# Tuning a minibinder against a phage LZ1 protein

The target was the uncharacterized 8.8 kDa protein from the frd-Gp32 intergenic region of Enterobacteria phage LZ1.

Target sequence: MAKVDIDIVDFEYIEEIIRNRYPELSITSVQDSKFWSIQIVVEGPLEDLTRFMANEYCDGMDSEDAEFYMGLIEQ

Starting binder, 87 residues: MNRLERALRRALGEDADLRVEELSPGVYDVTINGVRFEFVVDKKDYEAHESSLEQLLNVIAAHWPPGILREAKIELAKFIGMVLRAQ

Backbone model:
Amino acid sequence: MAKVDIDIVDFEYIEEIIRNRYPELSITSVQDSKFWSIQIVVEGPLEDLTRFMANEYCDGMDSEDAEFYMGLIEQ
Amino acid sequence: MNRLERALRRALGEDADLRVEELSPGVYDVTINGVRFEFVVDKKDYEAHESSLEQLLNVIAAHWPPGILREAKIELAKFIGMVLRAQ
Repeated sequence: MAKVDIDIVDFEYIEEIIRNRYPELSITSVQDSKFWSIQIVVEGPLEDLTRFMANEYCDGMDSEDAEFYMGLIEQ
Repeated sequence: MNRLERALRRALGEDADLRVEELSPGVYDVTINGVRFEFVVDKKDYEAHESSLEQLLNVIAAHWPPGILREAKIELAKFIGMVLRAQ
């Protein structure tokens, strides 16, 4: 079981993606950041969380930036 | 190229008239389409961060359509979150 703490802008969009494409993952924390983003914690199997981060969160990033954000996954 | 410039170019385009220099941790000298200003990410100075972020977004909004501004906000949220975690 792994988790990641990340910043997003559109909660409803991310929630829909997780529900429809990553049903083994769940959002276990939601907090508005005073720095204008929404902080969420996503938890679930490492394989699913890795795919979510790589395909949805890091989409379009070069490898250096993607590796930085992939490193946020905690086991 | 620093991570802020890469984040902005993901939204604004690789060919955007954009230059970013990190002056010190969390302080950036930003030039967009000839407009130069300072952008600050500092958990100890929320007002400096908020005011400089508003300026950054206003400059982007002046030169790009709302869809690009939305993409820039997404990339900035990721970047800002990472800088704050390192502080």

The site on the target combined an aromatic loop (Phe35, Trp36), a largely acidic stretch from Asp5 to Asp10, and a helix carrying Glu64, Asp65, Phe68 and Tyr69. The binder's first helix offered arginines to that helix, its second met the loop, and its third spanned the site. All structures and outcomes here were computed predictions, with no affinity measurements behind them.

Each trial modified the parent, meaning the best design so far.

## Trial 1: Gly81Ala

In this binder, Gly81Ala reduced predicted binding. The third-helix glycine had only grazed target Asp7, whereas alanine rested against it. Elsewhere, binder Arg6 lost its salt bridge to target Glu64, suggesting that even a methyl group could shift the fit.

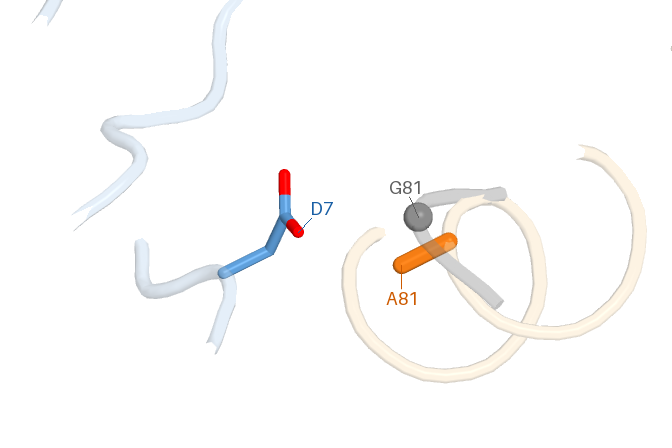
Gly81Ala beside target Asp7, with the old side chain gray, the new one orange and target residues blue. Throughout, dashed lines are the polar contacts of just the one model drawn; the text follows the consensus of the predictions, so the two can differ.

## Trial 2: Ile80Val

The binder was modified through Ile80Val, and its predicted affinity rose. The shorter third-helix side chain gave up contact with target Phe35, while binder Glu50 and Leu53 gained it. Trimming may have let the second helix approach the ring. This design became the parent.

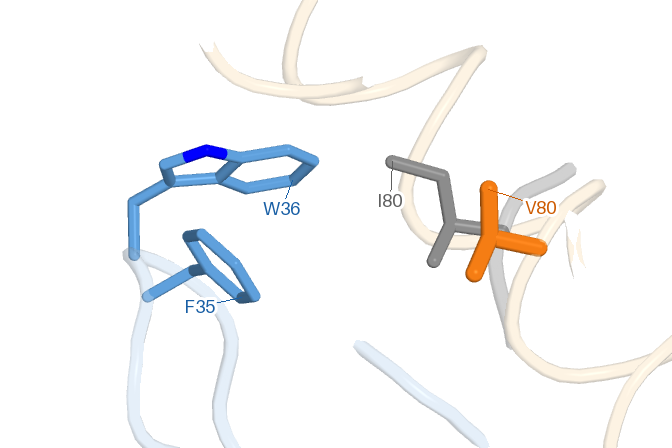
Ile80Val with target Phe35 and Trp36.

## Trial 3: Arg10Lys/Glu14Pro/Arg19Glu/Ala77Pro

Arg10Lys/Glu14Pro/Arg19Glu/Ala77Pro rendered the binder far less sticky in the prediction. In the parent, Arg10 had engaged target Met61 and Asp65, and Ala77 had touched target Trp36; the other two had made no stable contact. The variant could not be placed reliably, so its contacts were unknown, though proline may have distorted the third helix.

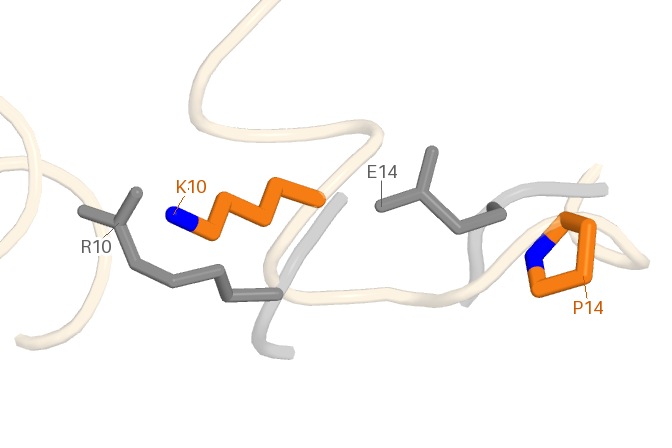
Arg10Lys and Glu14Pro, with the old binder laid onto the new pose.

## Trial 4: Ala77His

With Ala77His, the binder was predicted to grip far worse. Alanine had nestled against target Trp36, whereas histidine met Val9, Phe35 and Ser37. Binder Arg3 also lost its salt bridges, so the bulky ring probably displaced the binder.

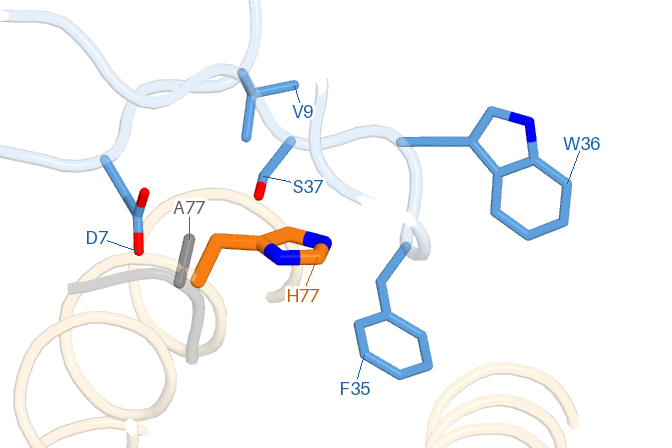
Ala77His among target Asp7, Val9, Phe35, Trp36 and Ser37.

## Trial 5: Arg3Val/Arg6Asn/Lys73Leu/Ile74Val

Arg3Val/Arg6Asn/Lys73Leu/Ile74Val did not appreciably alter predicted binding, and the parent stayed. Both first-helix positions lost their salt bridges, but Val3 lay against target Phe68 and Tyr69, and Asn6 hydrogen-bonded to target Asp65, perhaps compensating. Binder positions 73 and 74 still touched target Trp36 and Val9, respectively.

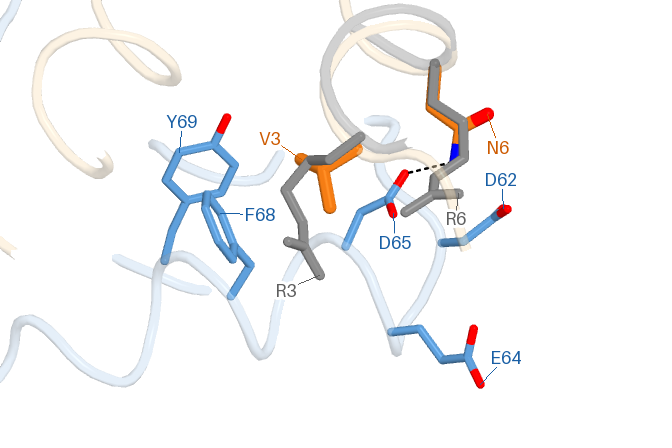
Arg3Val and Arg6Asn with target Asp62, Glu64, Asp65, Phe68 and Tyr69.

## Trial 6: Ile32Leu/Leu53Ile

After Ile32Leu/Leu53Ile, computed affinity held steady, and neither substitution was kept. Strand position 32 had no lasting target contact in either form. Binder Ile53 covered target Phe35 and Trp36 as leucine had, consistent with their similar size and hydrophobicity.

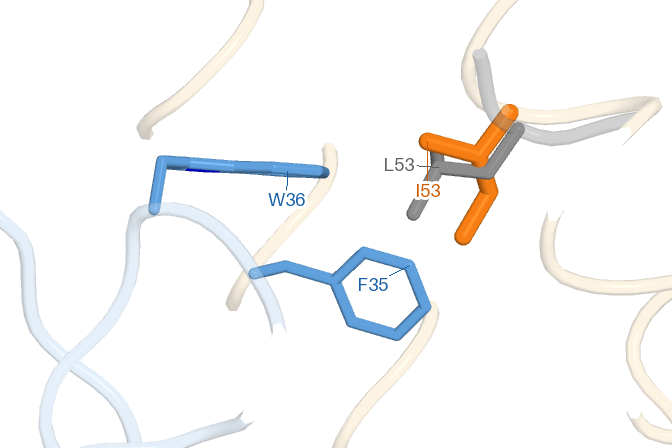
Leu53Ile beside target Phe35 and Trp36.

## Trial 7: Gly81His

Gly81His made the modelled binding far weaker. Where glycine had skimmed target Asp7, histidine pressed on Asp5, Ile6, Asp7 and Leu72 and hydrogen-bonded to the Asp5 backbone. Binder Arg85 lost its own bond to that backbone, so the ring apparently gained contacts at a neighbour's expense.

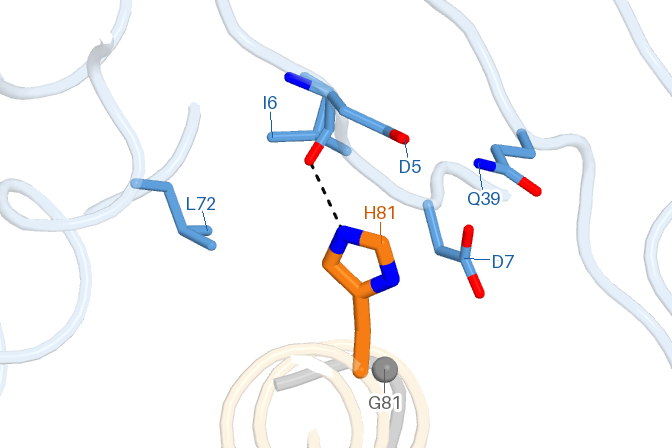
Gly81His among target Asp5, Ile6, Asp7, Gln39 and Leu72.

## Trial 8: Asp42Asn/Leu57Met/Lys73Met/Ala77Pro

With Asp42Asn/Leu57Met/Lys73Met/Ala77Pro, the expected grip was far worse. Both methionines preserved contact with target Trp36, and binder loop residue Asn42 merely brushed target Phe35. Position 77 traded target Trp36 for Val9. Proline, which cannot donate a helical backbone hydrogen bond, was again a suspect, though not isolated.

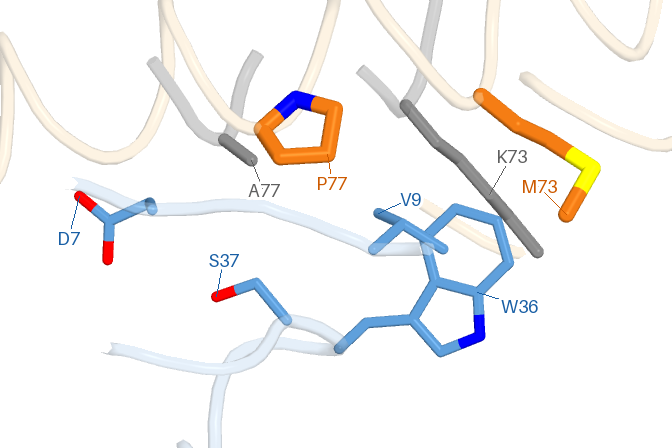
Ala77Pro and Lys73Met with target Asp7, Val9, Trp36 and Ser37.

## Trial 9: Arg6Asn/Ala77Pro

In this binder, Arg6Asn/Ala77Pro sharply reduced predicted binding. Binder Arg6 had paired with target Asp62, Glu64 and Asp65, but no trustworthy arrangement emerged for the variant. Because Arg6Asn had been tolerated alongside other substitutions in trial 5, proline seemed the likelier cause.

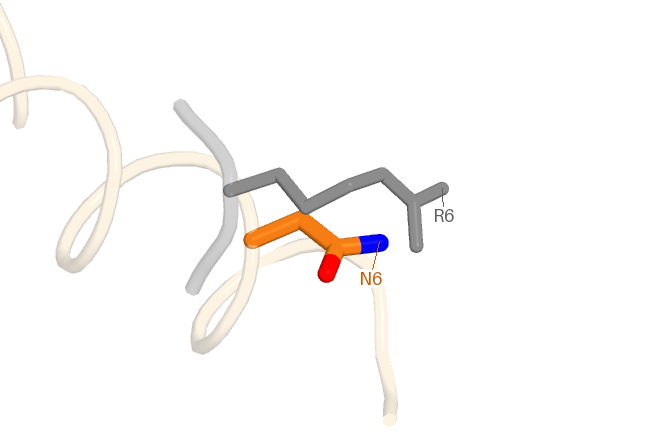
Arg6Asn, with the old binder superimposed on the new pose.

## Trial 10: Leu53Val/Leu57Phe

The second helix received Leu53Val/Leu57Phe, and predicted affinity rose. Val53 retained contact with target Phe35 and Trp36, while Phe57 reached both rings where leucine had reached only Trp36. Binder Val80 also gained contact with that tryptophan. A smaller residue beside a larger aromatic one may have matched the loop better, and the pair was carried forward.

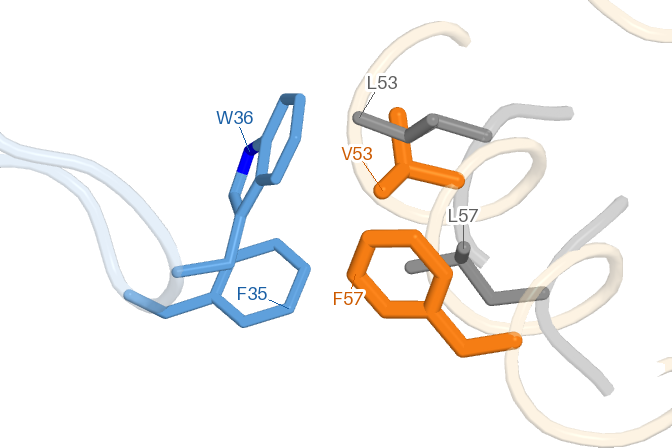
Leu53Val and Leu57Phe with target Phe35 and Trp36.

## Trial 11: Glu14Pro/Arg19Ser/His49Tyr/Arg70Tyr

Glu14Pro/Arg19Ser/His49Tyr/Arg70Tyr rendered the binder slightly stickier in the prediction. In the second helix, Tyr49 hydrogen-bonded to target Trp36, where histidine had lacked a steady partner. In the third, Tyr70 replaced a salt bridge to target Asp10 with a hydrogen bond and packing. Positions 14 and 19 stayed off the interface, making the tyrosines plausible but unproven contributors. All four substitutions entered the parent.

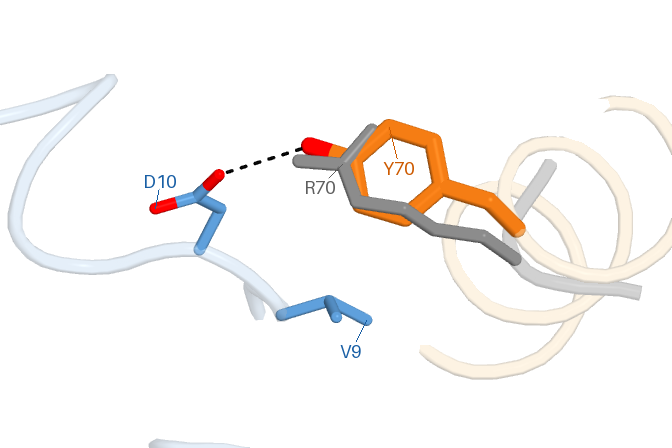
Arg70Tyr beside target Val9 and Asp10.

## Trial 12: Arg3Ile

With Arg3Ile, the binder was predicted to grip worse. Arginine had lain along target Asp65 and Phe68 and hydrogen-bonded to Tyr69. Isoleucine touched Asp65 and Tyr69 but could not supply that bond, and the backbone of binder Lys78 lost its bond to the same tyrosine. Since valine had been tolerated in trial 5, the cost probably depended on context.

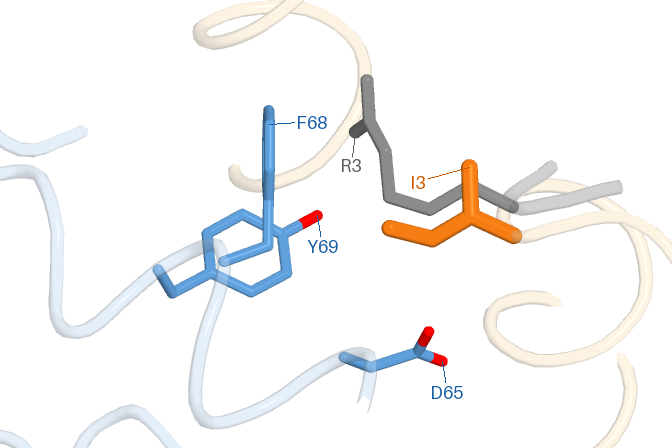
Arg3Ile with target Asp65, Phe68 and Tyr69.

## Trial 13: Val40Ile

Val40Ile left predicted binding essentially unaltered and was not kept. Neither side chain at this strand position made steady contact with the target, which likely explained the indifference.

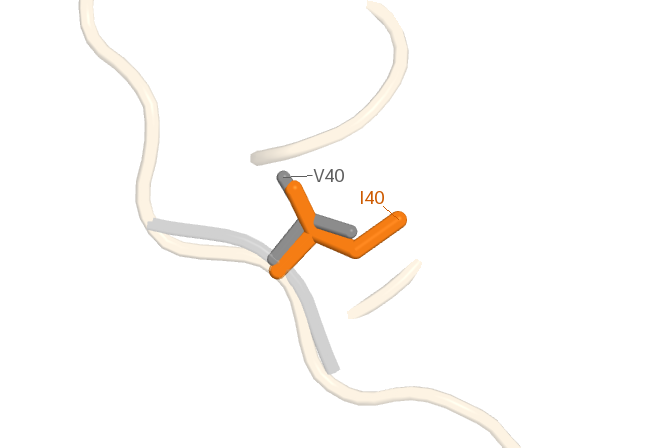
Val40Ile in the binder.

## Trial 14: Glu50Arg/Val53Gln/Pro65Ser/Gly81Ala

Following Glu50Arg/Val53Gln/Pro65Ser/Gly81Ala, computed affinity fell steeply. Arg50 still touched target Phe35, and binder loop position 65 remained unengaged. Polar Gln53 hydrogen-bonded to target Trp36 but let go of Phe35, while Ala81 again pressed on target Asp7. Poorer hydrophobic coverage and crowding may both have contributed.

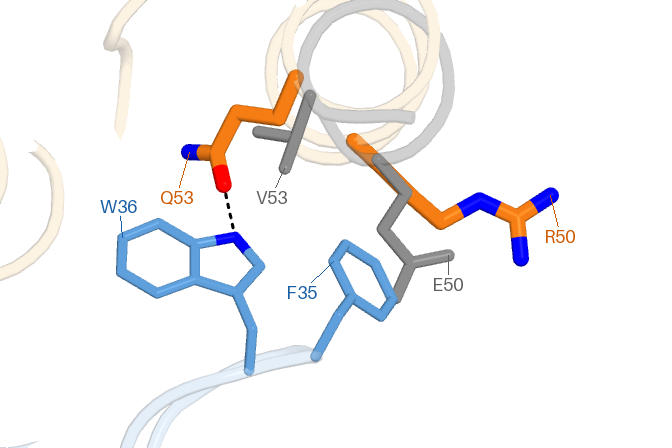
Val53Gln and Glu50Arg beside target Phe35 and Trp36.

## Trial 15: Phe57Val/Tyr70Lys/Met82Lys/Arg85Tyr

Phe57Val/Tyr70Lys/Met82Lys/Arg85Tyr left the modelled binder far less sticky. Val57 still met target Trp36, but Lys70 scarcely reached target Asp10. Tyr85 lost arginine's salt bridges to target Asp5 and Asp7; Lys82 took them up, but lacked methionine's contact with target Tyr69. Relocating the charge apparently could not offset the combined losses.

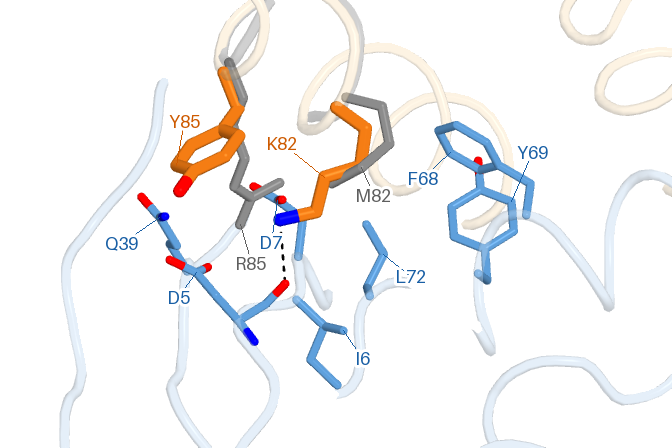
Met82Lys and Arg85Tyr with target residues including Asp5, Asp7, Phe68, Tyr69 and Leu72.

## The resulting design

The best design came from trial 11 and carried Glu14Pro/Arg19Ser/His49Tyr/Leu53Val/Leu57Phe/Arg70Tyr/Ile80Val. It was predicted to bind far better than the start, with a confidently modelled interface.

Final sequence: MNRLERALRRALGPDADLSVEELSPGVYDVTINGVRFEFVVDKKDYEAYESSVEQLFNVIAAHWPPGILYEAKIELAKFVGMVLRAQ

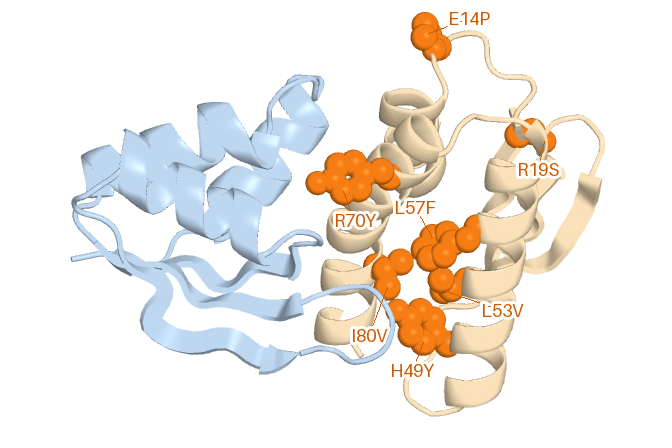
The final complex, with the target pale blue, the binder pale orange and side chains differing from the start as orange spheres.

## What this target wanted

The predictions favored hydrophobic cover for target Phe35 and Trp36, supplied by compact Val53 and Val80 and aromatic Phe57. Binder Tyr49 and Tyr70 offered hydrogen bonds to target Trp36 and Asp10, while binder Lys78 and Met82 lay against target Tyr69. Binder arginines 6, 10 and 85 complemented the acidic patches, although Arg6 appeared replaceable, and arginine outperformed isoleucine at position 3.

Above all, the predictions favored small residues where the third helix approached the target: alanine at 77 and glycine at 81. Every variant that replaced either fared worse, even when it gained contacts, which argued against added bulk at both positions and against proline at 77.